# Working through a minibinder interface on an RNA ligase family protein

A histidine on a β-strand, two places before a threonine, is the signature of this site. The target is a 2'-5' RNA ligase family protein from Propionibacteriales, and the binder is a three-helix miniprotein of 75 residues.

Target sequence: MYPGHSVLQVPVPPLEEYVRGRTAHYDPSYLGVGPAYVHAHVTALGPFVDELTEDVERRVAAVAAETEPFDFVLERIGRFPDGMLHLLPEPDEGFRKLTARLVAEFPGFPPYAGRFDAIPHLTLDQVSVEVTVESTLALLDGMLPTSCRAERLDLAWYQPDSSRIVRSWRLG

Starting binder: MNSGLSFPERVFEPRKKLLEKTIEEVKEKLKKVKDGKKRKSLELILENLEERHKYEMLNEASVIYFRGVKKFVKQ

Folding the sequences together gives this model.
Amino acid sequence: MYPGHSVLQVPVPPLEEYVRGRTAHYDPSYLGVGPAYVHAHVTALGPFVDELTEDVERRVAAVAAETEPFDFVLERIGRFPDGMLHLLPEPDEGFRKLTARLVAEFPGFPPYAGRFDAIPHLTLDQVSVEVTVESTLALLDGMLPTSCRAERLDLAWYQPDSSRIVRSWRLG
Amino acid sequence: MNSGLSFPERVFEPRKKLLEKTIEEVKEKLKKVKDGKKRKSLELILENLEERHKYEMLNEASVIYFRGVKKFVKQ
Repeated sequence: MYPGHSVLQVPVPPLEEYVRGRTAHYDPSYLGVGPAYVHAHVTALGPFVDELTEDVERRVAAVAAETEPFDFVLERIGRFPDGMLHLLPEPDEGFRKLTARLVAEFPGFPPYAGRFDAIPHLTLDQVSVEVTVESTLALLDGMLPTSCRAERLDLAWYQPDSSRIVRSWRLG
Repeated sequence: MNSGLSFPERVFEPRKKLLEKTIEEVKEKLKKVKDGKKRKSLELILENLEERHKYEMLNEASVIYFRGVKKFVKQ
């Protein structure tokens, strides 16, 4: 059985219908449980803790409280070397500052365990013979550019049939 | 904080092992496949998985994708 893990992430409701649909397409066991779950997100720090202790909760809450809400636009599509298609938030400074604060607070949890120097992004899909940059942009026709606001930080748990939001904090 | 555990290895090692196993499964399938369209699909899958392995791109999205790849390989 694949073990579960947590991720600190910023939900992006305007893209929820699209991302939820792709999640259901690839693996519906990762559809989140409960009304608070937003599948579309930009990862702030992950993988994160196995357990939300009072100490971890207090420290994340402090980072969230000192981080002002910020605006960003999703328009530019990118492709990682493994074919993962994504949207690049612009400006991305708010996300970079949030991650930097979280890393400073939790130095034992470097982003992707120090294995990949990820840029802020919202994952859309995986390139295949049927999925291309062009076909993805066609599916998003009329949605881009999307004006968004980061105002909440979620602790999401990812596990088949058990993905859920463990805790949320308002930014600011 | 959980001071007694090496967190990063517990999450990424299973994903890395599954990725390596899947790469080998695709390579074996490519040896046997006769259909040109399926061969092209498997070649693109292999290219993407090898890049994922090279850069250790083992986030939650990559996990979700593995289910679809494994289904296709088993057809």

All structures and binding changes here come from computation, not laboratory measurement. Each mutant is compared with the parent, the best design up to that point. Residues belong to the binder unless marked as the target's.

## The helical contact faces

Do Leu5 to Val, Glu9 to Lys and Ser41 to Met together raise predicted binding? Leu5 has no lasting contact, Glu9 in helix 1 forms a salt bridge with target Arg115, and Ser41 in helix 2 touches target Val129.

Result: They don't; predicted binding is flat, and the parent stays. Val5 grazes target Gly108, Met41 still meets target Val129, and Lys9 loses the salt bridge. That bridge may be dispensable, or gains elsewhere may mask its loss.

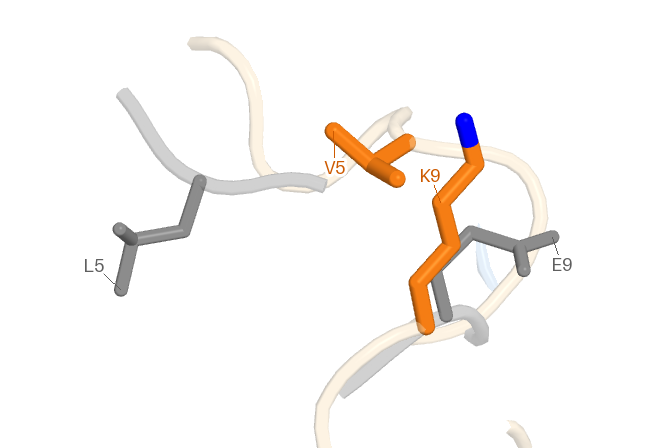
Leu5 to Val and Glu9 to Lys, old side chains gray and new orange, with no target residue (blue in other close-ups) near enough to draw. These views use one predicted model apiece and draw its polar contacts as dashes; the discussion ignores those that don't recur across predictions.

Does Ala61 to Asp hurt or help predicted binding? Ala61, at the start of helix 3, rests against target Thr123.

Result: It hurts badly and is dropped. The mutant cannot be placed reliably on the target, so its contacts are unknown. A likely cause is the cost of stripping water from a carboxylate where a methyl group sat.

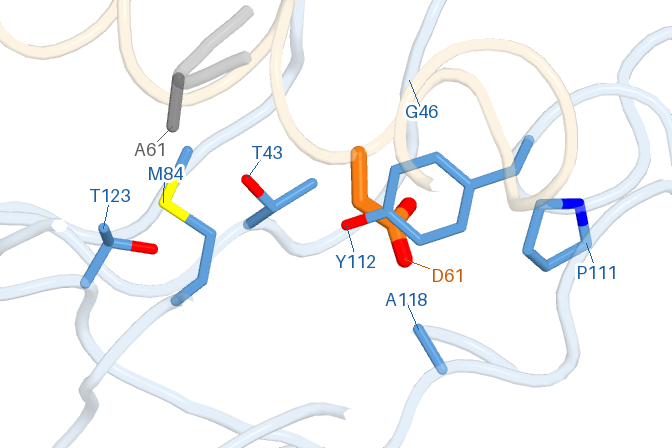
Ala61 to Asp, overlaid on the parent's pose near target Thr43, Met84 and Thr123.

Only predicted improvements are kept: does a mutant with Arg10 to Lys, Leu44 to Met and Val63 to His qualify? Arg10 pairs with target Asp50, Leu44 touches target Ser128 and Val129, and Val63 lies against target Tyr2 and Tyr30.

Result: It doesn't; predicted binding falls sharply, and no dependable pose emerges. A polar histidine may fit poorly between the two tyrosines, but any of the three replacements could be responsible.

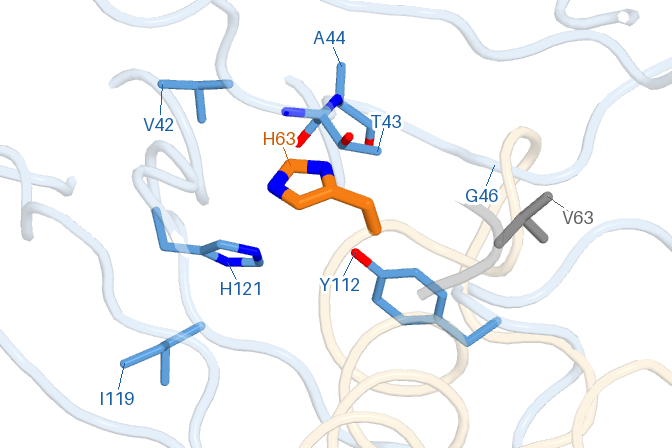
Val63 to His, overlaid on the parent's pose near target Thr43, Tyr112 and His121.

Imagine changing only Arg15 to His: how would predicted affinity compare? Arg15, in helix 1, touches target Tyr2 and hydrogen-bonds to target His5.

Result: Predicted affinity is higher, and this mutant becomes the parent. His15 keeps the contact with target Tyr2 but not the hydrogen bond. Phe12 now reaches target His5 and Glu60 reaches target Val7, while Arg10 loses its salt bridge. The shorter side chain may let the helix settle differently, though the contacts do not clearly explain the gain.

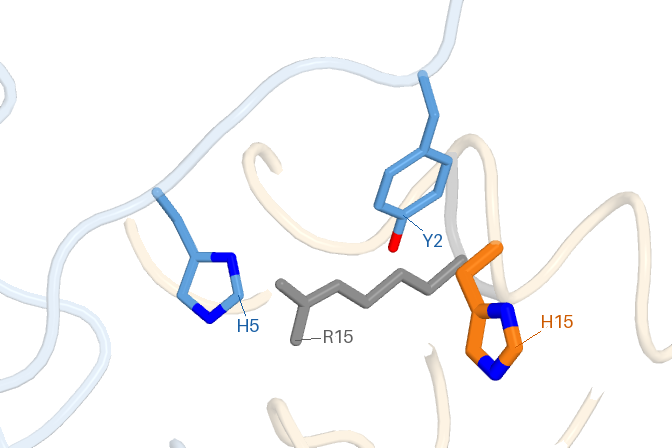
Arg15 to His, with target Tyr2 and His5.

## The connecting loop and helix 3

Does Arg67 to Asn raise predicted binding? Arg67, in helix 3, lies against target Tyr26 and Asp27 and forms a salt bridge with the latter.

Result: It doesn't; predicted binding holds level, and Arg67 stays. Asn67 hydrogen-bonds to target Asp27, which suggests that a neutral donor can stand in for the positive charge.

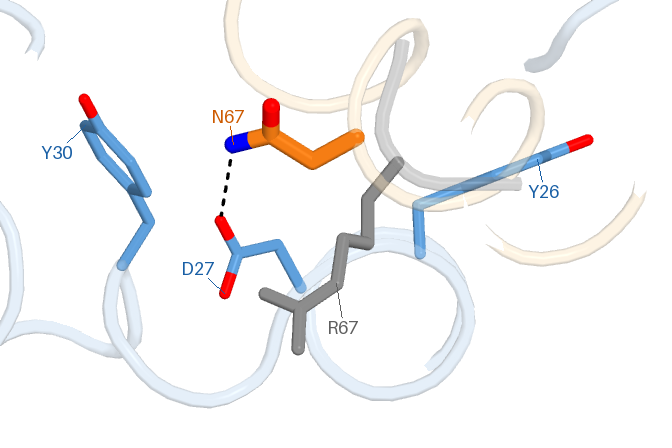
Arg67 to Asn, with target Tyr26, Asp27 and Tyr30.

Does Glu56 to Asn hurt or help predicted binding? Glu56, in the loop between helices 2 and 3, makes a salt bridge with target Arg115.

Result: Neither, so the parent is retained. Asn56 still touches target Arg115 without the charge pairing. The bridge probably adds little, as is common when water competes for both partners.

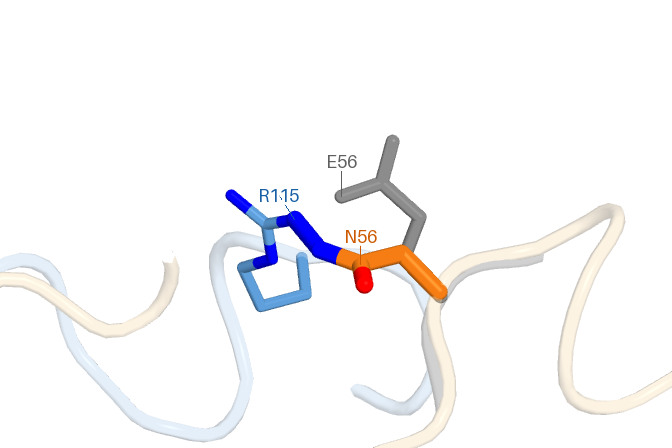
Glu56 to Asn, with target Arg115.

Does Glu60 to Ser earn a place by improving predicted binding? Glu60 reaches from the loop to the target's strands, hydrogen-bonding to His41 and Thr43 and touching Val7 and Tyr158 there.

Result: It doesn't; predicted binding goes down. Ser60 retains only the contact with target Tyr158. Serine can form hydrogen bonds, but it appears too short to reach the histidine and threonine.

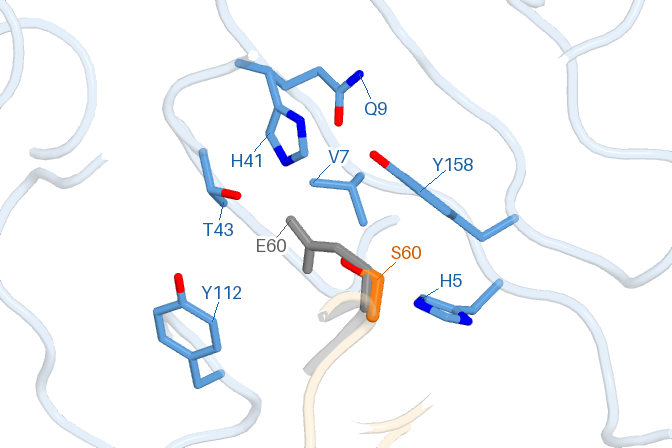
Glu60 to Ser, with target Val7, His41, Thr43 and Tyr158.

How would predicted affinity compare with Glu56 to Asp, Asn59 to Leu and Arg67 to Asn combined? Glu56 pairs with target Arg115, Asn59 has no persistent partner in this parent, and Arg67 pairs with target Asp27.

Result: Predicted affinity is lower, and the mutant is set aside. Asp56 leaves target Arg115 and only brushes target Phe116, which Leu59 now contacts. Asn67 again hydrogen-bonds to target Asp27. Since Asn67 alone is neutral, suspicion falls on the loop replacements or on the combination.

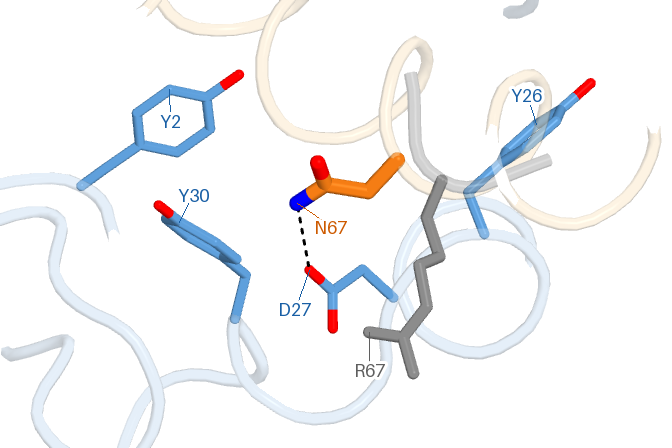
Arg67 to Asn in the triple mutant, with target Tyr2, Tyr26, Asp27 and Tyr30.

## Across the three helices

Do Ser41 to Glu, Asn48 to Leu and Ala61 to Pro raise predicted binding? Ser41 touches target Val129, and Ala61 touches target Thr123. Asn48, in helix 2, meets target Asp82 and hydrogen-bonds to the backbone of target Val127.

Result: They don't; they lower it, and the parent stands. All three positions keep their neighbors, but leucine's side chain cannot make the hydrogen bond. That loss is a plausible cause, although proline may also constrain the start of helix 3.

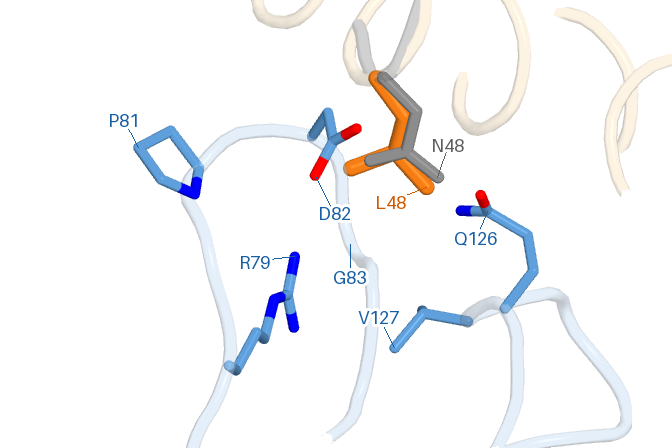
Asn48 to Leu, with target Asp82, Gln126 and Val127.

Do Phe7 to Trp, Glu51 to Asp and Glu60 to Asp hurt or help predicted binding? Phe7 nestles against target Pro47, Phe48 and Phe109, Glu51 touches target Pro81 and Asp82, and Glu60 bonds to target His41 and Thr43.

Result: They hurt, and none is kept. Trp7 shifts to target His5, Phe48, Val49 and Asp50, while Asp51 loses target Asp82. Asp60, one carbon shorter than glutamate, holds target His41 but misses target Thr43. This fits a need for reach at position 60, without isolating it as the cause.

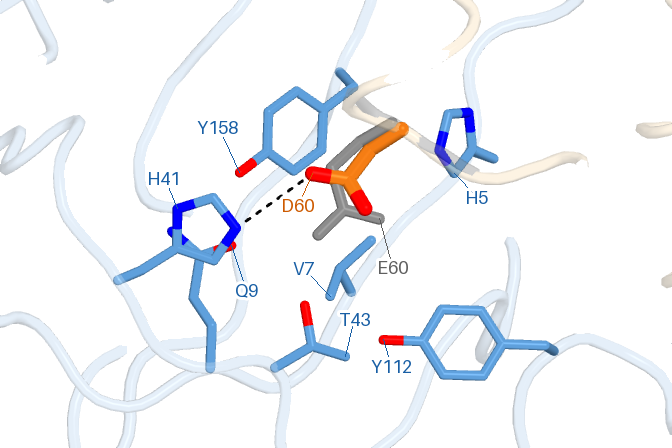
Glu60 to Asp, with target Val7, His41, Thr43 and Tyr158.

Does Arg67 to Phe qualify as a predicted improvement? The parent's arginine touches target Tyr26 and is paired with target Asp27.

Result: It doesn't; predicted binding declines. Phe67 lies against target Tyr2 and Asp27 but offers the carboxylate neither a positive charge nor a hydrogen bond. Arginine and asparagine both fare better, so a polar partner seems to matter here.

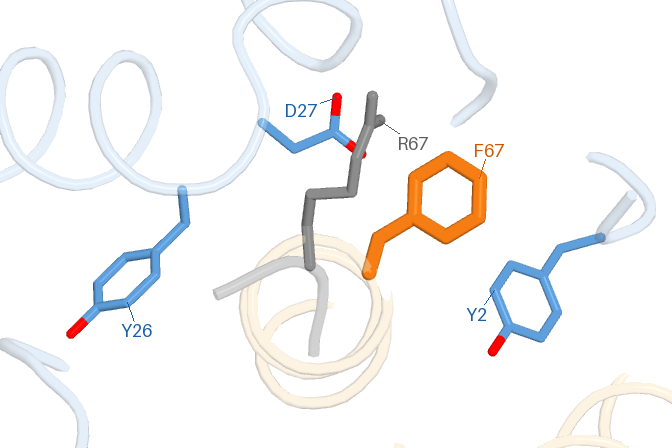
Arg67 to Phe, with target Tyr2, Tyr26 and Asp27.

Suppose the only difference is Val63 to Ile: how would predicted affinity compare? Val63 sits against the rings of target Tyr2 and Tyr30.

Result: Predicted affinity is roughly unchanged, and Val63 stays. Ile63 touches the same two tyrosines. Both side chains are branched and nonpolar, and the extra carbon apparently fits without adding anything useful.

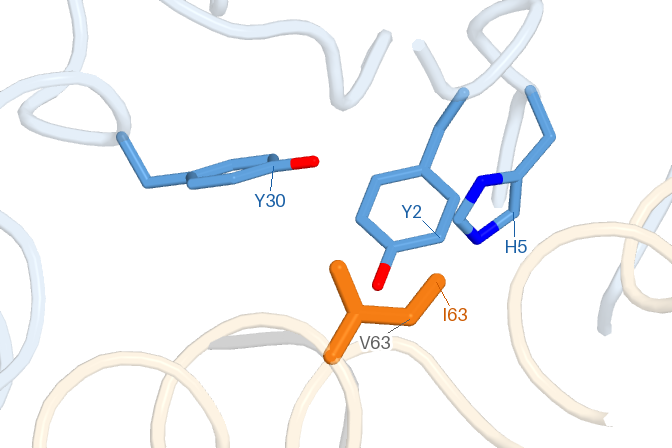
Val63 to Ile, with target Tyr2, His5 and Tyr30.

## Around the loop's junction with helix 3

Does Glu60 to Met raise predicted binding? Glu60 supplies hydrogen bonds to target His41 and Thr43, alongside contacts with target Val7 and Tyr158.

Result: It doesn't; it lowers it, so Glu60 remains. Met60 touches target His5, Tyr30 and Tyr158 and makes neither hydrogen bond. Together with the serine and aspartate mutants, this suggests that the position needs both length and a polar tip.

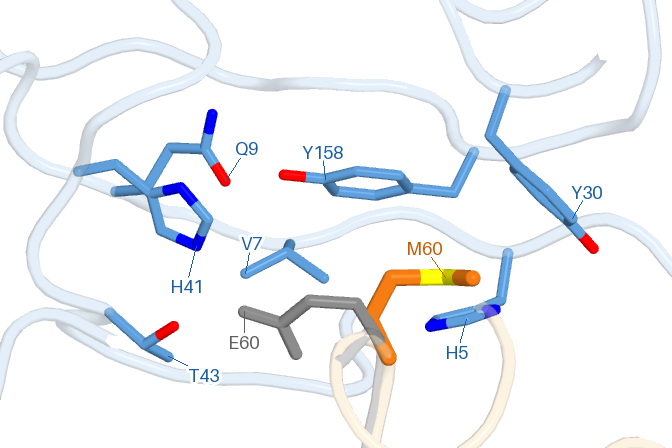
Glu60 to Met, with target His5, Tyr30, His41, Thr43 and Tyr158.

Does Asn59 to Ser hurt or help predicted binding? This loop asparagine has no consistent contact with the target in the parent.

Result: Neither, and the parent is unchanged. Ser59 picks up a contact with target Tyr112, presumably too light to matter. Either small polar residue seems acceptable.

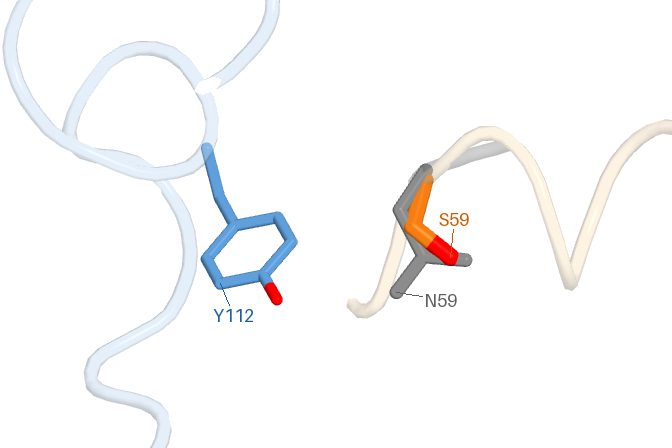
Asn59 to Ser, with target Tyr112.

Is Gly68 to Glu worth keeping on predicted binding? Gly68, in helix 3, just grazes target Tyr26.

Result: It isn't; predicted binding drops steeply, and the complex has no trustworthy pose. Glycine may let the helix approach more closely than a glutamate allows, and the new charge may also repel target Asp27. A faint contact need not mean spare room.

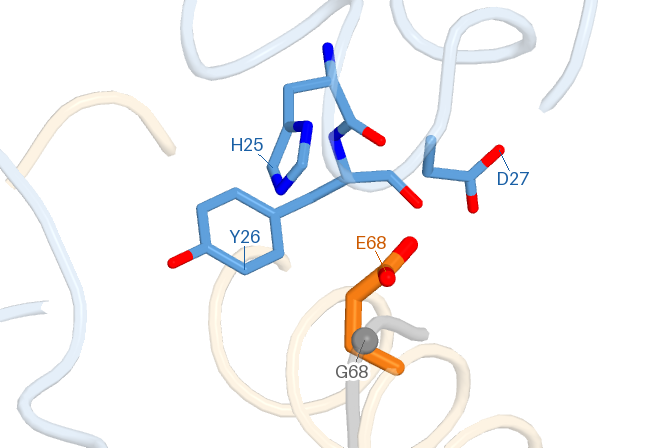
Gly68 to Glu, overlaid on the parent's pose near target His25, Tyr26 and Asp27.

Picture a mutant with Pro14 to Ala, Met57 to Leu and Ala61 to Phe: how would its predicted affinity compare? Pro14 touches target Pro3, Met57 spans target Phe80, Pro81, Asp82 and Phe116, and Ala61 meets only target Thr123.

Result: Predicted affinity is higher, and the mutant becomes the parent. Ala14 keeps target Pro3, and Leu57 keeps target Asp82 and Phe116. Phe61 spreads across target Tyr26, Met84, Thr123, Asp125 and Gln126. The uncharged ring plausibly fills space that alanine leaves empty, and removing a proline may steady helix 1, but no mutant separates these effects.

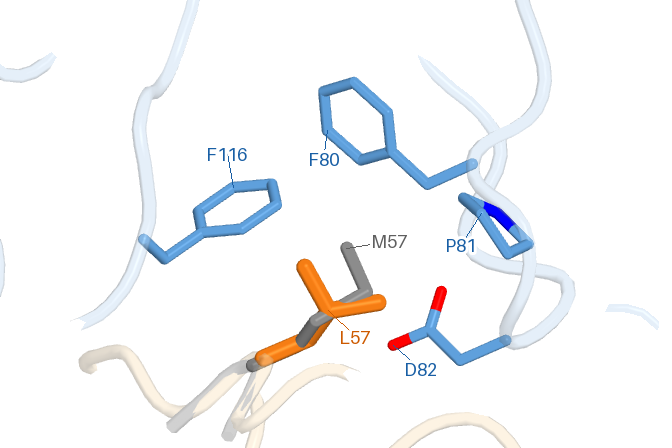
Met57 to Leu, with target Phe80, Pro81, Asp82 and Phe116.

## The whole interface

This mutant is the best design overall, carrying Pro14 to Ala, Arg15 to His, Met57 to Leu and Ala61 to Phe. Its interface is confidently modelled, and its predicted binding is far better than the starting binder's.

Final binder: MNSGLSFPERVFEAHKKLLEKTIEEVKEKLKKVKDGKKRKSLELILENLEERHKYELLNEFSVIYFRGVKKFVKQ

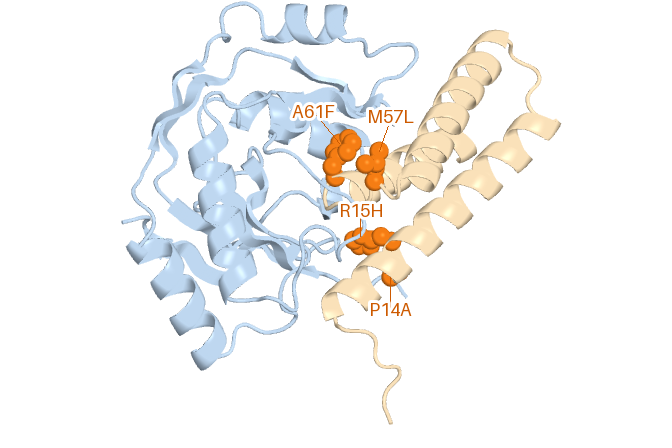
The final complex, target pale blue and binder pale orange, with side chains that differ from the start as orange spheres.

The predictions favor glutamate at binder position 60, long and polar enough to bond with both target His41 and Thr43. Around it, they favor a branched nonpolar residue at 63 against target Tyr2 and Tyr30, and a hydrogen-bond donor at 67 for target Asp27. Gly68 is best kept, since its backbone hydrogen-bonds to that of target Tyr26 in the final model. Phenylalanine suits position 61, though it is tested only alongside Ala14 and Leu57.

In helix 1, histidine is preferred to arginine at 15, and Phe7 and Val11 supply nonpolar contacts. In helix 2, Asn48 and Arg52 hydrogen-bond to target Val127 and Gln126 respectively, although neither is tested alone. Positions 56 and 59 tolerate asparagine and serine respectively, with no predicted gain.

Above all, the predictions argue against aspartate at 61 and glutamate at 68. They also disfavor a short or nonpolar side chain at 60, and a phenylalanine at 67 that leaves target Asp27 without its polar partner.